Substitutions in a nanobody against a Bacillota helix-turn-helix protein

The starting design is a 126-residue nanobody modelled against the helices and loops of a helix-turn-helix protein from Bacillota.

Starting design: DVQLVESGGGLVQAGGSLRLSCAASGFTIRRNSVYWGRQAPGKGREWVSGIIYPGGHIAYASSVKGRFTISRDNAKNTLYLQMNNLKPEDTALYYCVKLKSPDVDVEDSFSTDGYWGQGTQVTVSS

Target: MYTKRELTPFGVAVKKALIDRRMTQQELARRIGTSRQYLDLILFGQRAGTQYVTRIIKALDLRIEDNEKTA

Predicted structure:
Amino acid sequence: MYTKRELTPFGVAVKKALIDRRMTQQELARRIGTSRQYLDLILFGQRAGTQYVTRIIKALDLRIEDNEKTA
Amino acid sequence: DVQLVESGGGLVQAGGSLRLSCAASGFTIRRNSVYWGRQAPGKGREWVSGIIYPGGHIAYASSVKGRFTISRDNAKNTLYLQMNNLKPEDTALYYCVKLKSPDVDVEDSFSTDGYWGQGTQVTVSS
Repeated sequence: MYTKRELTPFGVAVKKALIDRRMTQQELARRIGTSRQYLDLILFGQRAGTQYVTRIIKALDLRIEDNEKTA
Repeated sequence: DVQLVESGGGLVQAGGSLRLSCAASGFTIRRNSVYWGRQAPGKGREWVSGIIYPGGHIAYASSVKGRFTISRDNAKNTLYLQMNNLKPEDTALYYCVKLKSPDVDVEDSFSTDGYWGQGTQVTVSS
């Protein structure tokens, strides 16, 4: 497979928070009620993950500004 | 009352570009998840892209990633879709969508249970 994926800005923030908390992506997926694979799709921007975004932000206590300065 | 009005569709040659707009009223785009969807003739509705509240997460269907860019202007309460390198398979009626239930995955349940506009037609000729 030659498909290359990149983390979204949200995905980067999540990965950094997992490192800071020494939490695995598998454990985050468990806490928010989804699979590790589905969470991966969200973090790479292949799924919107609408029902999970709030859960992720709360679970990791993320501080992400709502974007008013989109390019 | 929630309303979504799409515009900017048209006829364009393959490789061309279009910019779609969606004027929203009855809710604020800044504080809601908002989406573009499309429906090609004889096919079901397909999720295209979204900006997710809270946090502004942006996602794209694999078929459009790298060619389409979703954006918004919160001051104008307007959602945009910049479509570049258009292909004949992008031909569809394009809808702006706000889901009624935030607890569903749009990709699995892109259903009629949301608010969507009348759509704007995009036709890409080869």

All structures and binding effects here are computed rather than measured. Numbering is sequential along each chain, not by an antibody scheme.

The binder's CDR2 loop lies against the target's hydrophobic Phe10, Ile42, Ala48, Val53 and Ile57. Its framework meets target residues Phe44 to Arg47, CDR1 reaches Thr50 and Glu68, and CDR3 contacts Tyr38, Arg47, Ala48 and Gln51. Each variant alters the parent sequence, the best binder so far, and is compared with it.

Problem: Binder Tyr35 hydrogen-bonds to target Thr50, and Gly56 grazes target Asp66. Is binding enhanced in the Y35F/G56P variant?

Solution: No, it is predicted to be essentially unaltered. Phe35, lacking the hydroxyl, rests on target Ala48, and Pro56 meets target Phe10. New packing may offset the lost hydrogen bond.

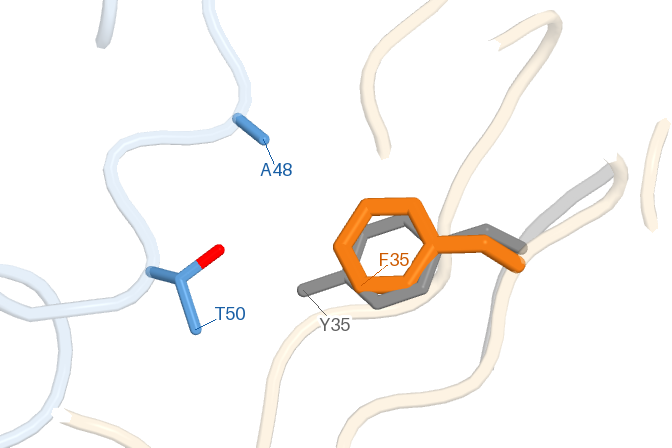
Y35F beside target Ala48 and Thr50, with the old side chain gray, the new one orange and target residues blue. Each close-up shows one of several predicted models, with close polar atoms joined by dashes; the text follows the consensus of the predictions, so the two can differ.

Problem: Binder Ile52 sits against target Ala48 and Val53, and Asp103 brushes target Gln51. In which direction does I52L/D103E push binding?

Solution: Downward, in the prediction. No reliable bound arrangement emerges, so contacts cannot show which substitution is responsible.

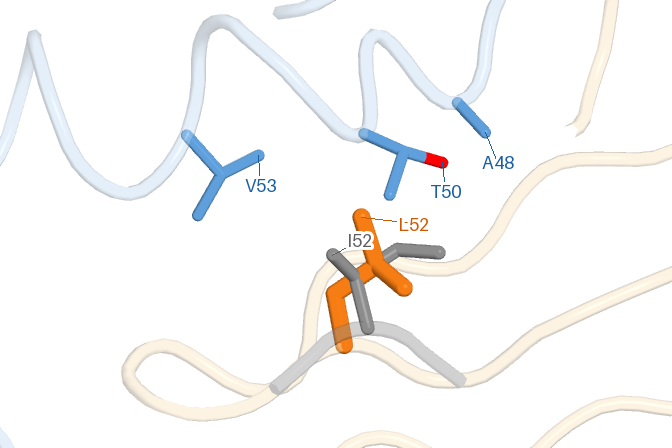
I52L with target Ala48, Thr50 and Val53.

Problem: Binder Gly56 hardly reaches target Asp66. Would G56N tighten or loosen the grip?

Solution: Neither is expected. Asn56 only skims target Glu65, probably adding too little to matter.

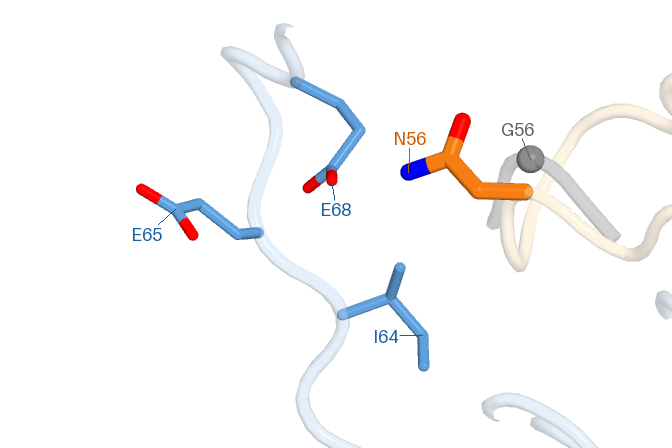
G56N with target Ile64, Glu65 and Glu68.

Problem: Binder Ser33 and Asp103 lightly touch target Thr50 and Gln51, respectively. How would you describe the impact of S33W/D103I?

Solution: Negative, as computed, and the binder's placement becomes uncertain. Tryptophan may be too bulky here, but removing the aspartate could also matter.

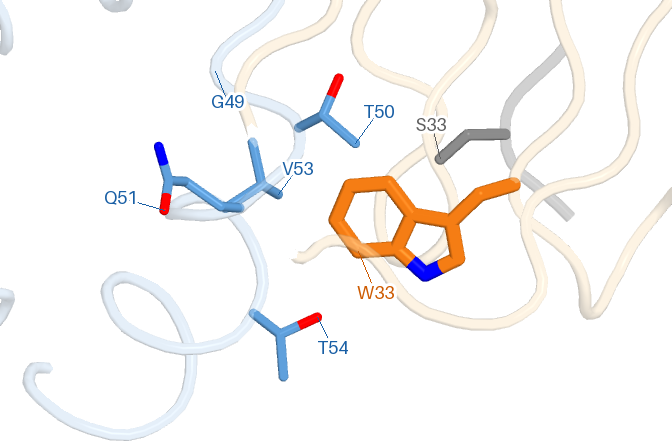
S33W with target Thr50, Gln51, Val53 and Thr54.

Problem: Binder Ile52 contacts target Ala48 and Val53, while Pro54 leans on target Thr54 and Ile57. Were the binder to carry I52M/P54N, how would it fare?

Solution: It is predicted to fare worse than the parent sequence, with no dependable placement. Putting flexible, polar asparagine in place of proline may unsettle CDR2, though methionine's share is unknown.

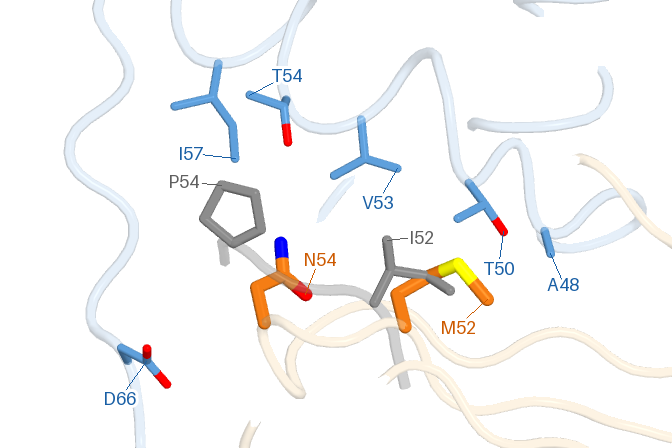
I52M/P54N with target Ala48, Val53, Thr54 and Ile57.

Problem: Binder Asp105 hydrogen-bonds to target Tyr38 and Gln51, and Ile52 covers target Ala48 and Val53. Would I52V/D105E make binding worse or better?

Solution: Better, by prediction, and this variant becomes the parent sequence. Val52 keeps both contacts. Glu105 still bonds to target Gln51 and adds hydrogen bonds to the target backbone at Gly49, Thr50 and Gln51. Its extra methylene plausibly brings the carboxylate within reach of that loop, although valine may contribute too.

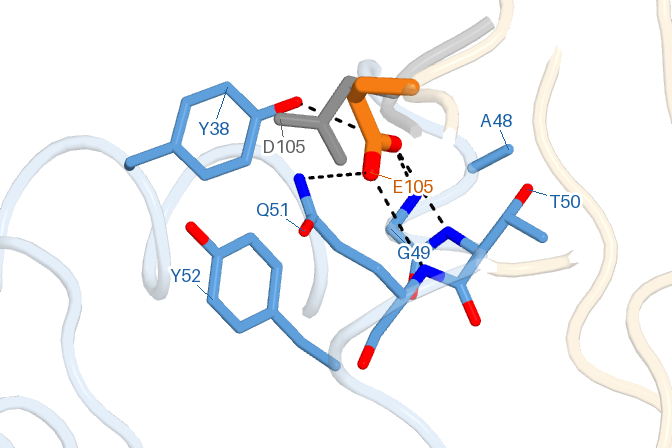
D105E with target Tyr38, Gly49, Thr50 and Gln51.

Problem: Binder Glu107 lies against target Arg47 and hydrogen-bonds to the backbone of target Ala48. Is binding enhanced by E107Y?

Solution: No, predicted binding is diminished. Tyr107 loses the backbone bond and scarcely meets Arg47. Losing a negative charge beside that arginine probably adds to the cost.

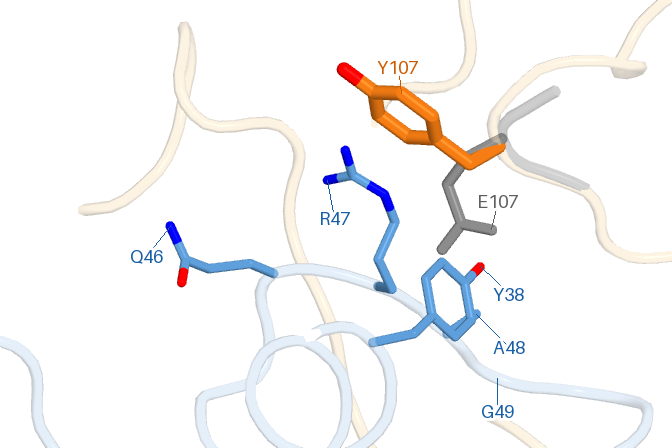
E107Y with target Gln46, Arg47 and Ala48.

Problem: Binder Val52 rests on target Ala48 and Val53, and Glu105 holds the target backbone from Gly49 to Gln51. In which direction does V52M/E105D push binding?

Solution: Downward, as modelled. Met52 adds contact with target Thr50, while Asp105 bonds to Gln51 but loses the backbone. The shorter acid is a likely cause, though it is not tested alone.

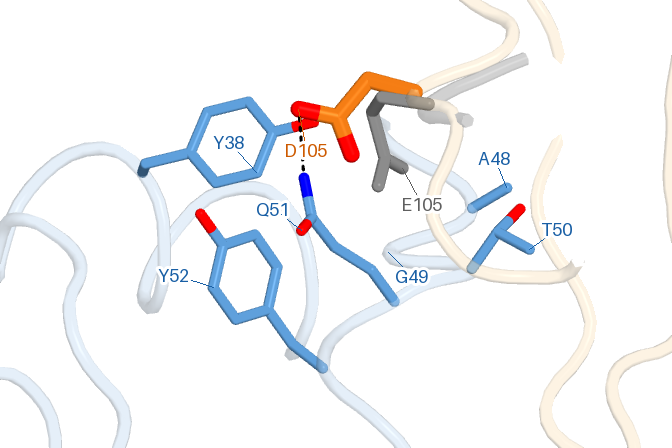
E105D with target Tyr38, Gly49, Thr50 and Gln51.

Problem: Binder His57 nestles among target Thr8, Phe10, Ile42 and Ala48, hydrogen-bonding to Thr8 and the Ile42 backbone. Would H57D tighten or loosen the grip?

Solution: It is predicted to loosen it greatly, and no trustworthy complex results. This largely hydrophobic pocket probably suits a hydrogen-bonding ring far better than a carboxylate, which is costly to bury.

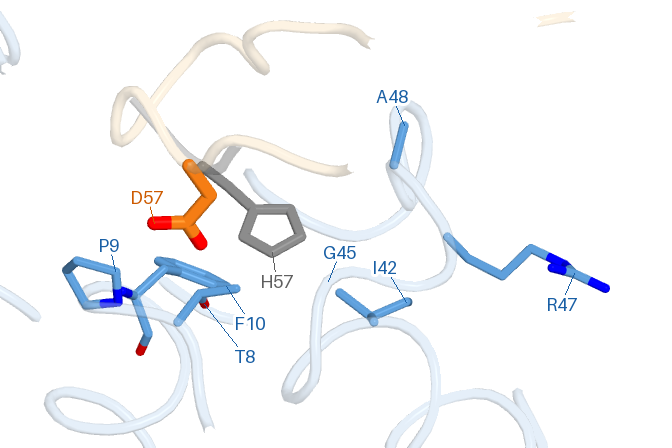
H57D laid onto the parent's pose, with target Thr8, Phe10, Ile42 and Ala48.

Problem: Binder Glu105 touches target Tyr38 and bonds to the target's Gly49 to Gln51 loop. What is the impact of E105P?

Solution: Negative, in the computation. Pro105 merely brushes Gln51. Its ring cannot replace the carboxylate's hydrogen bonds, which supports their importance.

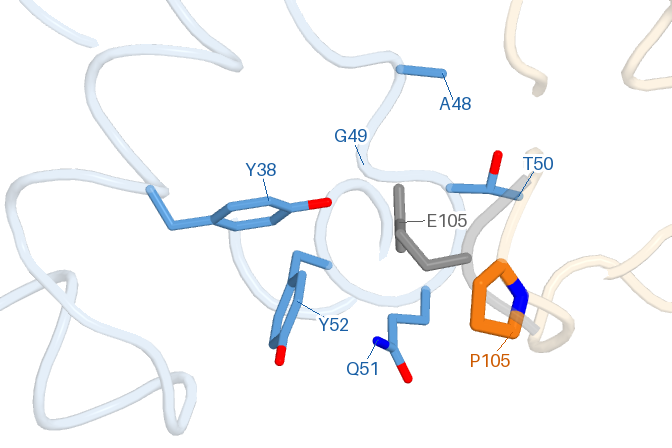
E105P with target Tyr38, Gly49, Thr50 and Gln51.

Problem: Binder Pro54 now sits against target Ile57 and Ile64. Were the binder to carry P54F, how would it fare?

Solution: Worse than the parent sequence is the prediction, with the bound arrangement unresolved. Phenylalanine may crowd the site, or CDR2 may need proline's rigidity.

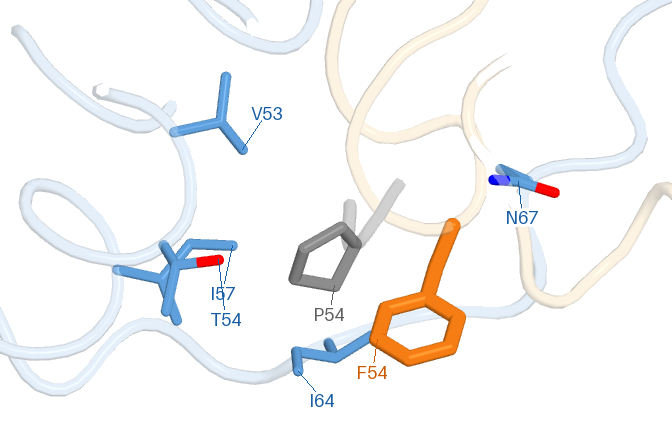
P54F laid onto the parent's pose, with target Thr54, Ile57 and Ile64.

Problem: Binder Gly55 makes only glancing contact with target Ile64 and Asn67. Hypothetically, would G55A make binding worse or better?

Solution: Better, as computed, and G55A joins the parent sequence. Ala55 settles against target Phe10, and binder His57 gains contact with target Val53. The methyl group probably fills a small hydrophobic gap and may steady the loop.

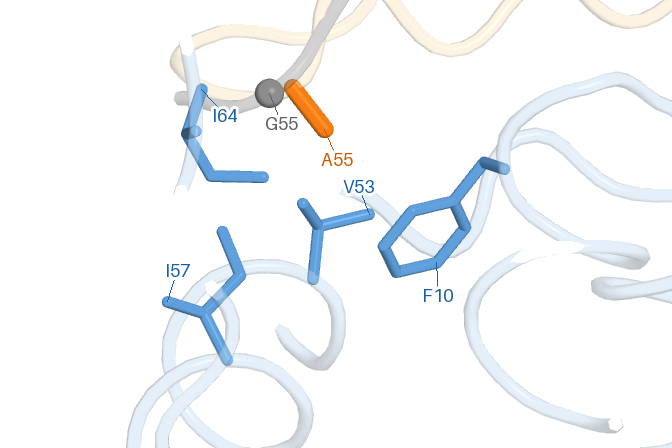
G55A with target Phe10, Val53, Ile57 and Ile64.

Problem: Binder Gly56 and Phe110 have no consistent contact with the target. Is binding enhanced by G56N/F110L?

Solution: Yes, predicted binding is enhanced, and both substitutions join the parent sequence. Neither new residue steadily touches the target, but binder Trp47 gains contact with target Ala48, and the backbone of binder Val106 bonds to target Thr50. The effect seems indirect. G56N alone was neutral in the starting design, which hints at a role for Leu110 without establishing it.

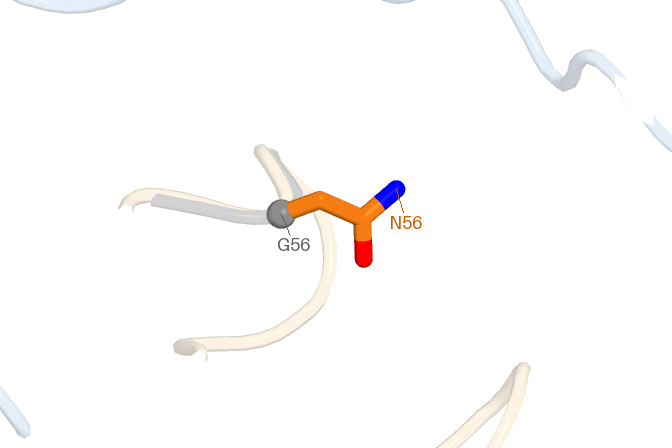
G56N, with no target residue near enough to draw.

Problem: Binder Pro54 leans on target Ile57. In which direction does P54I push binding?

Solution: Downward, by prediction. Ile54 keeps that contact and binder Arg30 gains a salt bridge to target Glu68, but binder Trp47 loses target Arg47 and Ala48. Proline may help set how the whole binder sits.

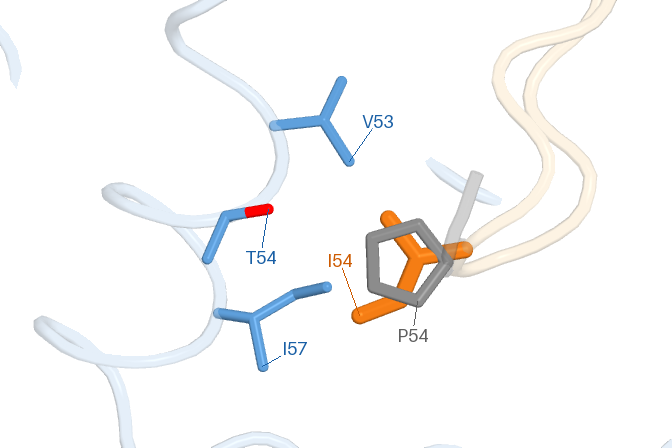
P54I with target Val53, Thr54 and Ile57.

Problem: Binder Val52 touches target Ala48 and Val53, and Pro54 touches target Ile57. Would V52I/P54L tighten or loosen the grip?

Solution: It is expected to loosen it sharply. The larger side chains add contacts with target Thr50 and Thr54, yet binder Trp47 loses target Ala48 and binder Val106 loses its bond to Thr50. Extra bulk or the missing proline may shift the binder.

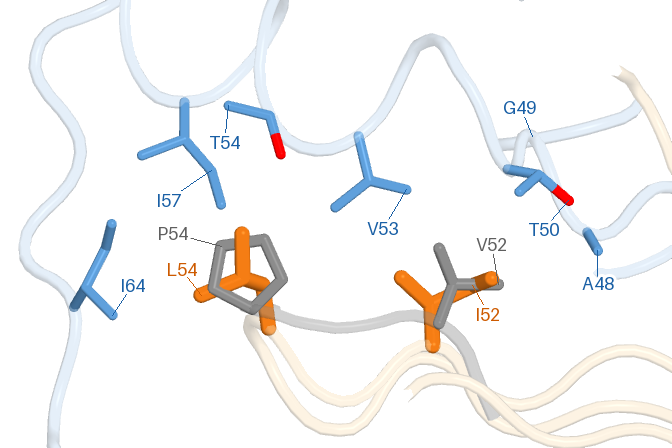
V52I/P54L with target Ala48, Thr50, Val53, Thr54 and Ile57.

Problem: Binder Ala55 rests on target Phe10, while Glu105 bonds to target Tyr38, Gln51 and the backbone from Gly49 to Gln51. How would you describe the impact of A55G/E105D?

Solution: Strongly negative, as modelled. Gly55 only grazes Phe10, and Asp105 keeps the side-chain bonds but loses those to the backbone. Binder Trp47 and Val106 also lose contacts. Both reversions probably contribute.

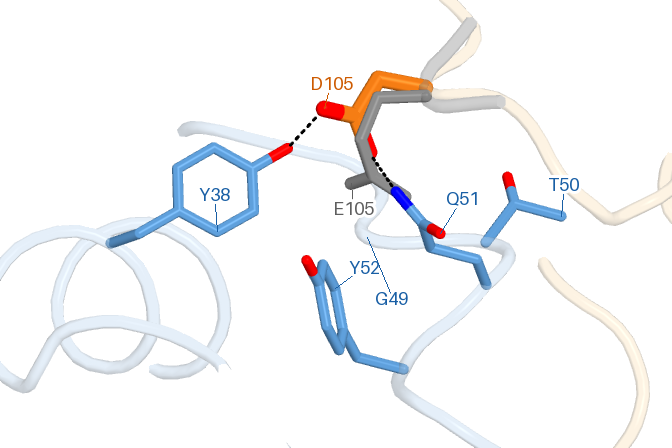
E105D with target Tyr38, Gly49, Thr50, Gln51 and Tyr52.

The best design carries I52V/G55A/G56N/D105E/F110L and is predicted to bind far better than the start, with a confidently modelled interface.

Final design: DVQLVESGGGLVQAGGSLRLSCAASGFTIRRNSVYWGRQAPGKGREWVSGIVYPANHIAYASSVKGRFTISRDNAKNTLYLQMNNLKPEDTALYYCVKLKSPDVEVEDSLSTDGYWGQGTQVTVSS

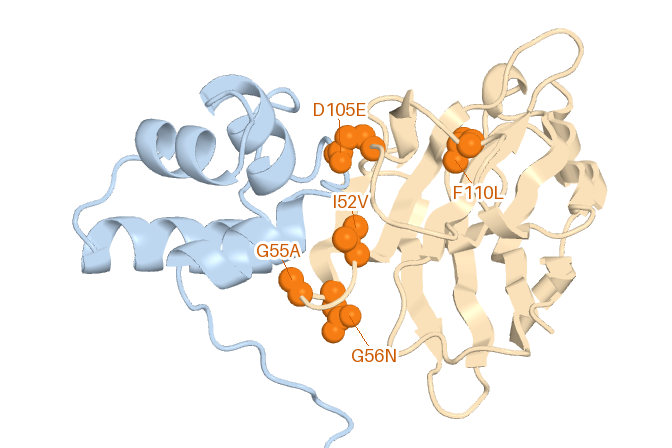
The final complex, with the target pale blue, the binder pale orange and side chains that differ from the start as orange spheres.

Against this target, the predictions favor a compact CDR2 on the hydrophobic patch: proline at binder position 54, alanine at 55 against target Phe10, and histidine at 57 beside target Thr8 and Ile42. Valine fits at 52, though it is never tested alone, and position 56 appears tolerant. In CDR3 they favor Glu105, long enough to reach the target backbone from Gly49 to Gln51, and Glu107 beside target Arg47. Leu110 is favored together with Asn56. Binder Trp47, Tyr60 and Lys65 hold target residues Phe44 to Ala48, but are never varied.

The predictions disfavor replacing binder Pro54, putting aspartate at 57, and giving up the hydrogen bonds of either glutamate. Larger side chains at 52 and 54 can add contacts without improving predicted binding.